A methionine on one of the target's helices lay among hydrophobic side chains from two helices of the starting binder. The target was an extracellular solute-binding protein from Sphingomonadales, and the binder was a helical minibinder of 66 residues.

Target sequence: MGSAIYYRVAALALMTMSVGGCTGGKRPFRMVQFCLSGPEEIPAFTSFMDGIAQEYRMEFTNRSGQTGDELRSMASDIKTVPVNERAVNIGANRGSAFSFGAGNLGLPADQIVIGFNGDDLATARPFADAVVTRLSSRWHVHEVPDGKGALPLPDCD

Starting binder: MTVREEALEALEEIEEEAEEKGIPFDPTLFAQLYYLIRKIEDDEELKKLIKKIREFFERKVKKLLQ

This is the structural model for those sequences.
């Protein structure tokens, strides 16, 4: 009973990688994760993804500042665990055809999770393949298996 | 039930209510909150966090109804 709650939470976190929860938490068809070398790499990562969005003529959304502010406000009294000081919450979509969403977990390490979605899999799947290939040239990318949450990577902690 | 289990259940209830009421939901924010609840060992800190989360959500609901 208690274990099922934790797995539901992890599954919901996976669903949050779709663009802004726009279809009621539709599960991404593919997710990957990797570690940034540190918080200082976040601007470079964000620019990397923004560049991909521009190349594919997608609408890019960056809510990282808002998410960070809200998290700090709610966790202002937490002393025994570091709170994410550099939230990442970005996404992009080309209509409903294909999209990505990305966020970070862990502190101070910056574990990035990216989910891919889209109603047109004939287009969305090759898009995801291209993005993952480009990500892999810069970071050590891991697949997130179906049915499991994005688990902490040891190298990010 | 442990305080952590109660906190996770409370966050899940908030997420369900947000969906029910059509309140803009930030899935990345909730993922970060679940992460914190799993890492916090101090029961009093968990209680404080859940209280703050409920207050945040209540403010969202109130703003939407204006």
């Amino acid at each position: 009973m208690g274990s099922a709650i934790y797995y539901r939470v992890a599954a919901l976190a996976l669903m949050t990688m779709s663009v802004g929860g726009c279809t009621g938490g539709k599960r991404p068809f593919r997710m990957v994760q990797f570690c940034l070398s540190g918080p200082e790499e976040i601007p470079a990562f964000t620019s990397f993804m923004d560049g991909i969005a521009q190349e594919y003529r997608m609408e890019f959304t960056n809510r990282s500042g808002q998410t960070g502010d809200e998290l700090r406000s709610m966790a202002s009294d937490i002393k025994t665990v570091p709170v994410n000081e550099r939230a990442v919450n970005i996404g992009a979509n080309r209509g409903s055809a294909f999209s990505f969403g990305a966020g970070n977990l862990g502190l101070p390490a910056d574990q990035i999770v990216i989910g891919f979605n889209g109603d047109d899999l004939a287009t969305a799947r090759p898009f995801a393949d291209a993005v993952v290939t480009r990500l892999s040239s810069r970071w050590h990318v891991h697949e997130v298996p179906d049915g499991k949450g994005a688990l902490p990577l040891p190298d990010c902690d | 039930m442990t305080v952590r289990e109660e906190a996770l259940e409370a966050l899940e209830e908030i997420e369900e209510e947000a969906e029910e009421k059509g309140i803009p939901f930030d899935p990345t924010l909730f993922a970060q909150l679940y992460y914190l609840i799993r890492k916090i060992e101090d029961d009093e800190e968990l209680k404080k966090l859940i209280k703050k989360i409920r207050e945040f959500f209540e403010r969202k609901v109130k703003k939407l109804l204006q």

All structures and effects described here were computed, not measured by experiment. Each step was made on the best design so far and compared with it.

## Step 1: Y35→N

Binder Y35, in the second helix, rested against target G106. Y35→N was likely an improvement in predicted binding and was carried forward. The asparagine hydrogen-bonded to the backbone of target L105, suggesting that a short polar side chain suited this loop. Binder K39 also reached target L107, while it and binder I40 left target V81.

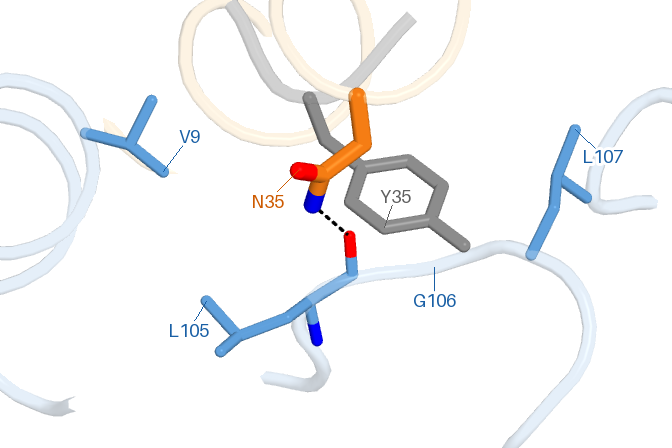
Y35→N beside target L105, G106 and L107, with the old side chain gray, the new one orange and target residues blue. These views use one predicted model apiece and draw its polar contacts as dashes; the description keeps to bonds found in a majority of the models.

## Step 2: T28→Q/L29→A/Y34→M

In the binder's second helix, T28 touched target N89, L29 sat against target T67, E70, L71 and M74, and Y34 met target R8, V9 and L12. Introducing T28→Q/L29→A/Y34→M greatly decreased predicted affinity, and the changes were discarded. No reliable binding arrangement emerged. Shortening the well-surrounded leucine may have left a cavity, but its effect could not be separated from the others.

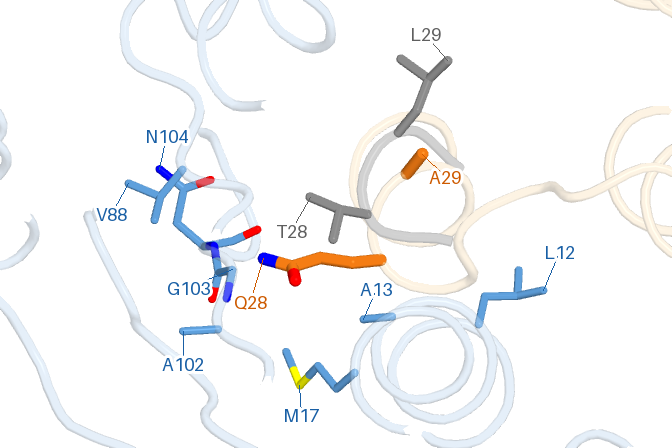
T28→Q and L29→A, superimposed on the earlier pose, with target V88, G103 and N104.

## Step 3: D26→Q/F30→H/I40→R

Two binder loop residues were involved: D26 hydrogen-bonded to target N89, and I40 leaned on target I78. Binder F30, in the second helix, grazed target L12. The predicted consequence of D26→Q/F30→H/I40→R was much weaker binding, so none was kept. The variant could not be placed with confidence. Making two hydrophobic positions polar while altering a hydrogen-bonding residue may have removed too much at once.

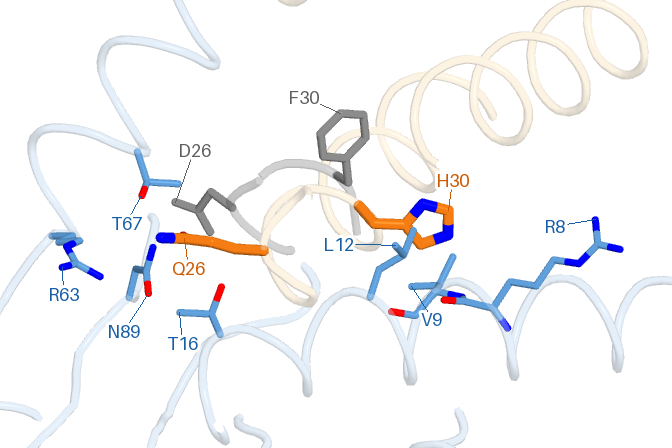
D26→Q and F30→H, laid over the earlier pose, with target L12, R63 and N89.

## Step 4: P27→D/A31→G/Y34→F

Along the binder's second helix, P27 contacted target L12, M15 and T16, A31 brushed target V9 and L105, and Y34 lay against target R8, V9 and L12. P27→D/A31→G/Y34→F was expected to leave affinity about intact and was not adopted. The aspartate and glycine made only glancing contacts, while the phenylalanine met target V9 and A10. The proline's packing therefore seemed dispensable in this combination.

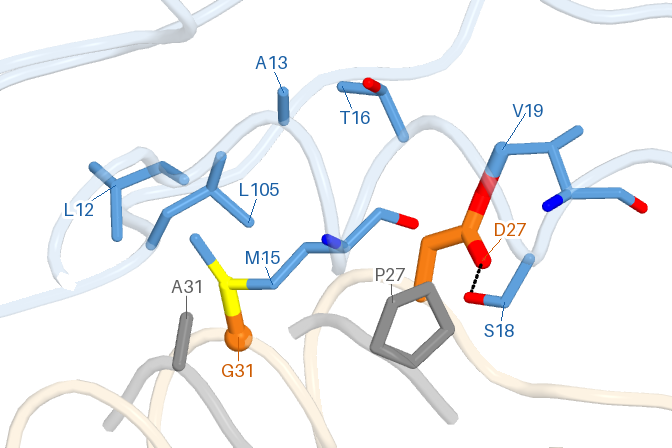
P27→D and A31→G with target L12, M15, T16 and L105.

## Step 5: E45→R

Binder E45, in the third helix, lay against target I78 and T80, hydrogen-bonding to the backbone of K79 and T80 and to the T80 side chain. E45→R was likely a large setback for predicted binding and was rejected. The arginine only skimmed target I78, and binder K52 lost its hydrogen bond to target S76. A carboxylate can accept hydrogen bonds from backbone amides and arginine cannot, which probably explained the loss. A new salt bridge from binder K48 to target D77 did not compensate.

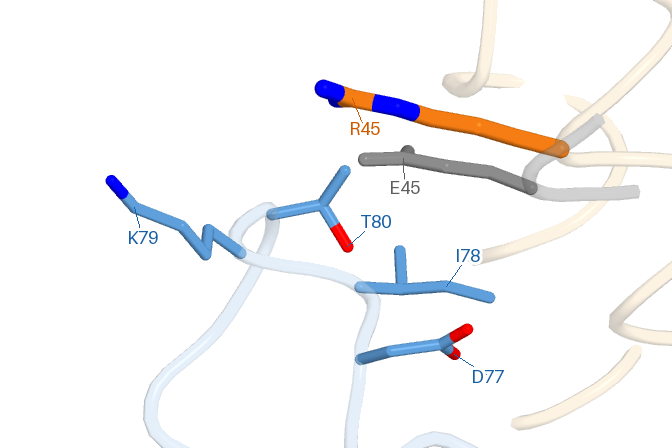
E45→R beside target D77, I78, K79 and T80.

## Step 6: E15→R

Binder E15, in the first helix, touched target L12. Introducing E15→R increased predicted affinity, and the change was carried forward. The arginine lay against the same leucine, so the contacts did not explain the gain.

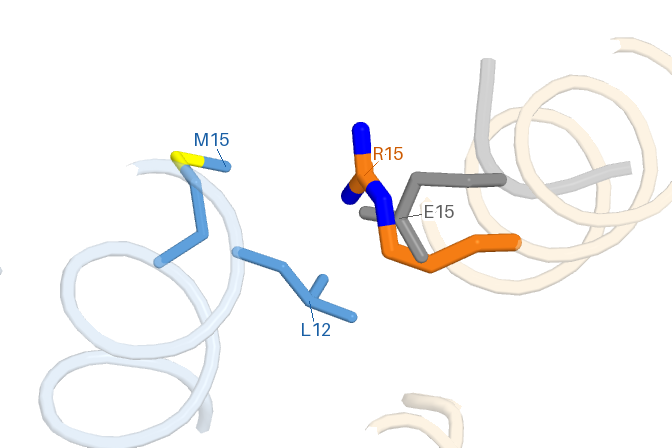
E15→R with target L12 and M15.

## Step 7: T28→V/Y34→F/N35→R

In the binder's second helix, T28 contacted target N89, Y34 met target R8 and V9, and N35 hydrogen-bonded to the target L105 backbone. The computed consequence of T28→V/Y34→F/N35→R was roughly preserved binding, and the set was not kept. The valine added contacts with target G103 and L105, the phenylalanine held only V9, and the arginine rested on G106 without the hydrogen bond. Gains and losses may have cancelled.

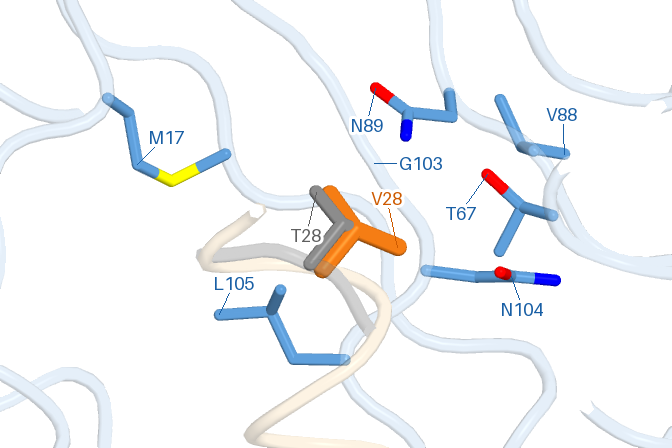
T28→V among target N89, G103 and L105.

## Step 8: F56→M

Binder F56, in the third helix, covered target E70 and M74. F56→M was expected to lower affinity and was dropped. The new side chain reached target M74 but not E70, which formed a salt bridge with binder K60. Binder D26 meanwhile exchanged a salt bridge to target R63 for a hydrogen bond to T67. A flat aromatic ring probably covered this target helix better than a flexible chain.

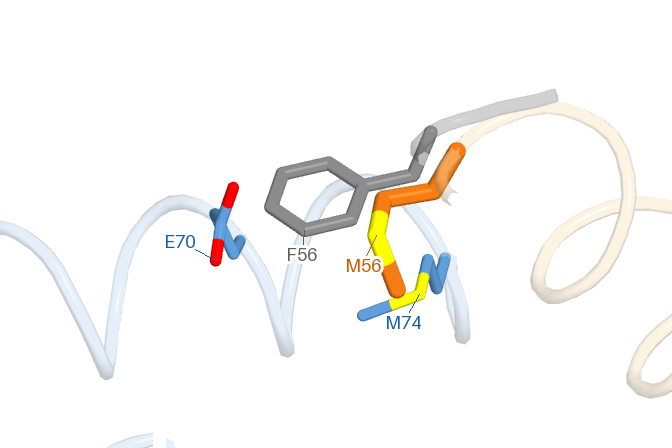
F56→M against target E70 and M74.

## Step 9: Y34→F

Binder Y34, in the second helix, leaned on target R8 and V9. Y34→F alone was likely a wash for predicted binding, and the tyrosine stayed. The binder shifted, placing the ring against target V9, A10 and A13, while binder F30 left target L12. The tyrosine hydroxyl apparently contributed little.

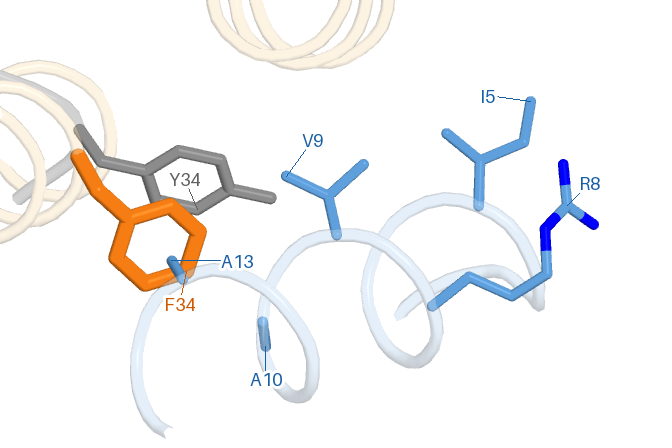
Y34→F with target R8, V9, A10 and A13.

## Step 10: D42→N

Binder D42, in a loop, only just reached target T80. Introducing D42→N left predicted affinity essentially unchanged, and it was not adopted. The asparagine made the same faint contact, suggesting that charge mattered little at this peripheral position.

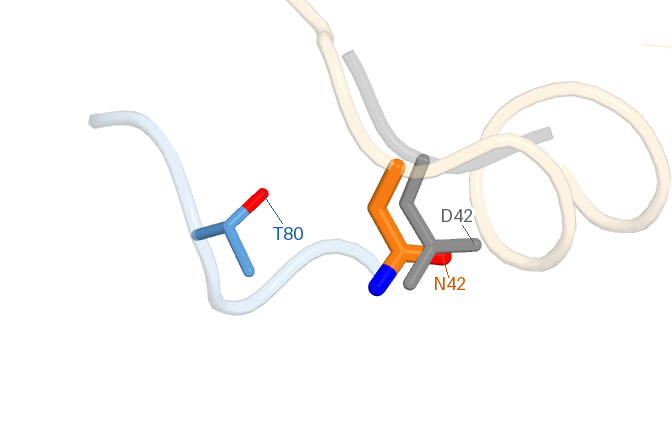
D42→N near target T80.

## Step 11: R15→M/E19→M/Y34→L

In the binder's first helix, R15 touched target L12 and E19 had no consistent partner; in the second, Y34 met target R8 and V9. The modelled consequence of R15→M/E19→M/Y34→L was weakened binding, and the set was discarded. Binder M15 contacted target V9, L12 and A13, binder M19 reached target L12 and T16, and binder L34 met target Y6, V9 and A10. Losses elsewhere, including binder D26's salt bridge to target R63 and binder T28's contact with target N89, may have outweighed this broader hydrophobic packing.

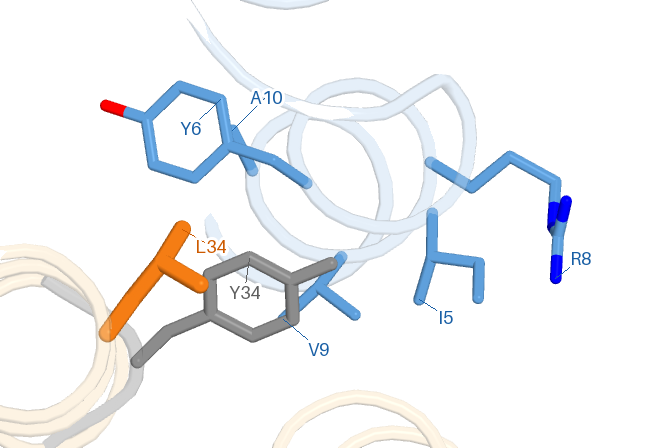
Y34→L among target Y6, R8, V9 and A10.

## Step 12: R15→L

Binder R15, which lay on target L12, was next changed alone. R15→L was expected to lower affinity, so the arginine stayed. The leucine scarcely reached target L12, and binder F30 and Y34 also lost contacts with that target helix. Since arginine outperformed both glutamate and leucine, its length or positive charge may have mattered more than hydrophobicity.

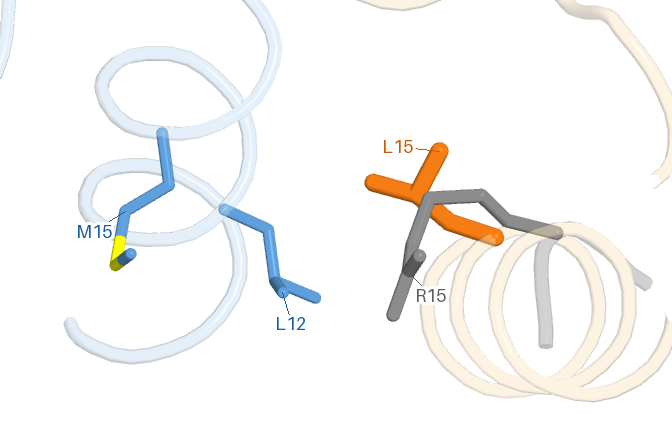
R15→L with target L12 and M15.

## Step 13: K48→R

Binder K48, in the third helix, made marginal contact with target D77. K48→R was likely neutral for predicted binding and was not kept. Although the binder shifted, the arginine stayed just as marginal, so exchanging one positive group for another apparently offered little.

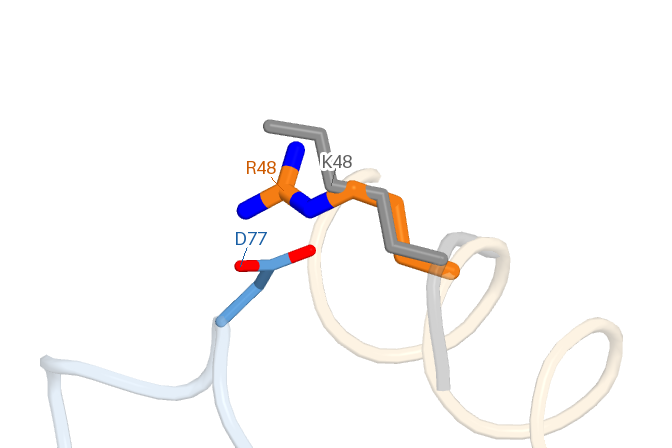
K48→R near target D77.

## Step 14: F56→Y

The ring of binder F56 lay across target E70 and M74. Introducing F56→Y left computed affinity about the same, and the phenylalanine stayed. Tyrosine preserved both contacts and added a hydrogen bond to target E70. Together with the methionine result, this suggested that the ring mattered most; the new bond may merely have replaced one to water.

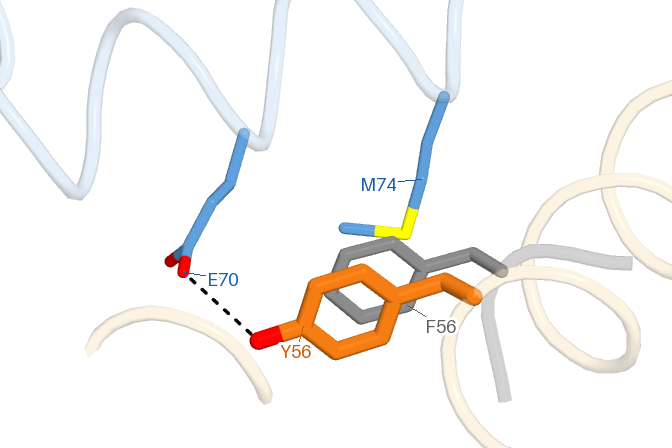
F56→Y against target E70 and M74.

## Step 15: I53→V

Binder I53, in the third helix, abutted target M74. The predicted consequence of I53→V was preserved binding, and the change was not adopted. Valine still reached the methionine, so the extra carbon of isoleucine seemed unnecessary.

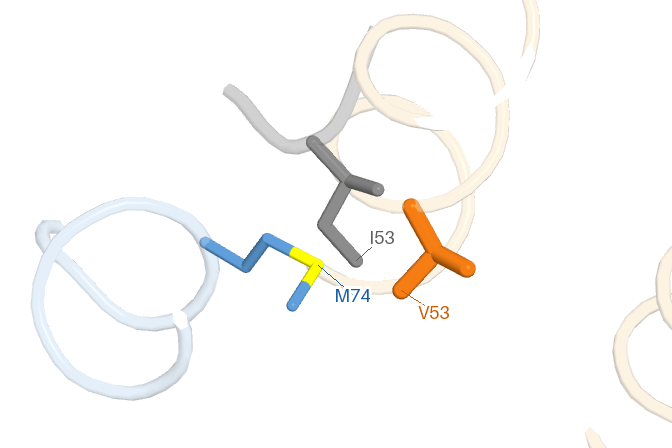
I53→V beside target M74.

## Step 16: E45→R/K52→E/F56→V

In the binder's third helix, E45 hydrogen-bonded to target K79 and T80, and F56 covered target E70 and M74. Binder K52 lay along target M74, with a hydrogen bond to S76 and a salt bridge to D77. E45→R/K52→E/F56→V was expected to lower affinity sharply and was rejected. No dependable pose was found. E45→R had been very damaging alone, and placing a negative charge near target D77 and removing the ring probably did not help.

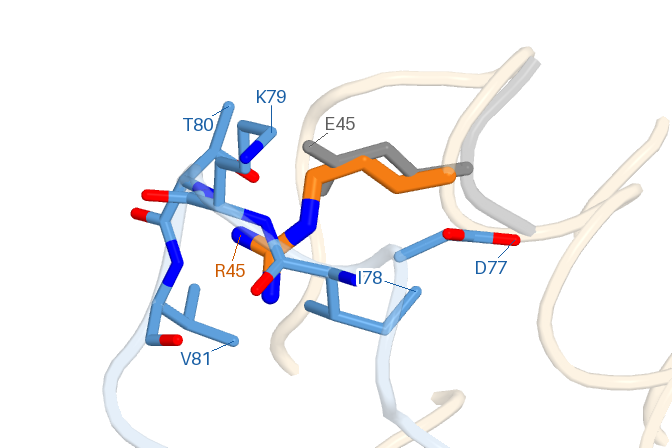
E45→R, overlaid on the earlier pose, with target D77 through V81.

## Step 17: A31→T/Q32→H/Y34→F

In the binder's second helix, A31 touched target L105 and Y34 met target R8 and V9. Binder Q32 lay against target L71 and N84 and hydrogen-bonded to N84 and N104. A31→T/Q32→H/Y34→F was likely an improvement in predicted binding, and all three were carried forward.

The threonine reached target L14 as well as L105, and the phenylalanine met V9 and A10. The histidine gave up target N84 but kept the bonds to the N104 side chain and backbone, fitting against L71, A87, N104, L105 and G106. Because Y34→F had been neutral alone, fuller packing at binder position 31, 32 or both was the likelier cause.

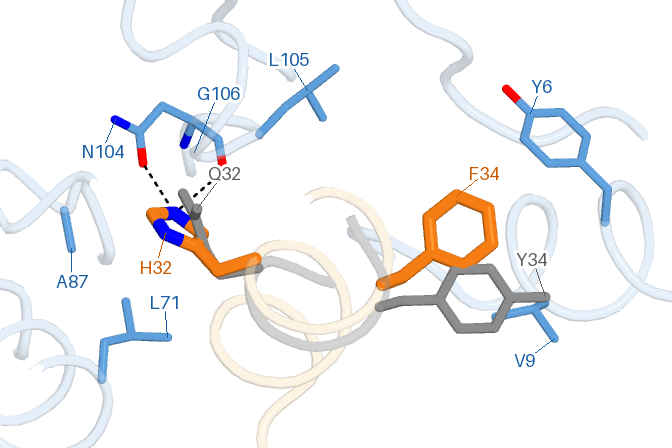
Q32→H and Y34→F with target V9, L71, A87, N104 and L105.

## Step 18: D26→A

Binder D26, in the loop before the second helix, hydrogen-bonded to target N89. Introducing D26→A decreased predicted affinity, and the aspartate was kept. Alanine only brushed target T67 and N89. Losing the polar contact probably cost more than binder T28 recovered through a new hydrogen bond to the target N104 backbone.

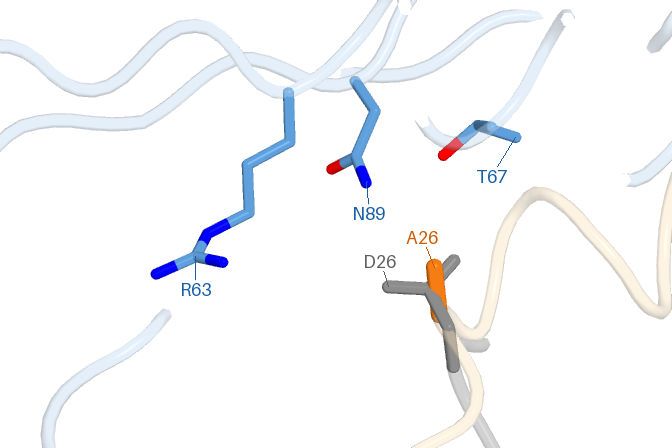
D26→A with target R63, T67 and N89.

## The final design

The best design overall came from step 17 and carried E15→R/A31→T/Q32→H/Y34→F/Y35→N. It was predicted to bind far better than the starting design, with a confidently modelled interface.

Final binder: MTVREEALEALEEIREEAEEKGIPFDPTLFTHLFNLIRKIEDDEELKKLIKKIREFFERKVKKLLQ

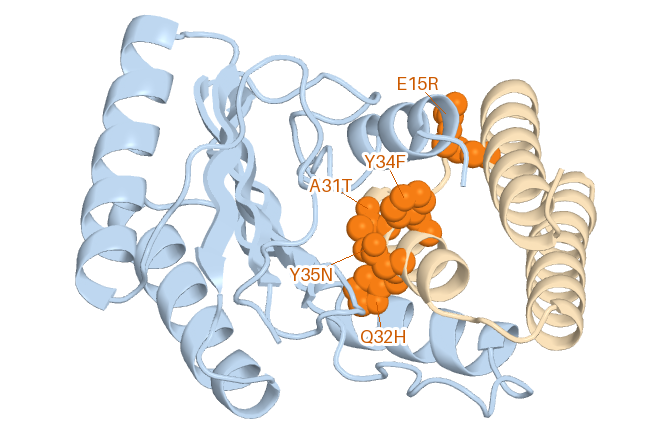
The final complex, with the target pale blue, the binder pale orange and side chains that differ from the start as orange spheres.

The predictions favored a binder that surrounded target L71 and M74 with hydrophobic side chains: leucines at binder positions 29 and 33, isoleucine or valine at 53, and an aromatic ring at 56. Around this core they favored matched polar groups, above all binder E45 for the target backbone at K79 and T80. Binder D26 paired with target N89, and binder K52, never changed alone, with target S76 and D77.

The target loop from N104 to L107 was best served by binder N35 together with T31 and H32, combining backbone hydrogen bonds with close packing. Facing the target helix bearing V9 and L12, arginine was preferred at binder position 15, and either tyrosine or phenylalanine suited 34. Conservative changes at binder positions 42 and 48 made little difference. The predictions argued against reversing the charge at 45, trimming 26 to alanine, giving up the ring at 56, or replacing the arginine at 15 with a purely hydrophobic side chain.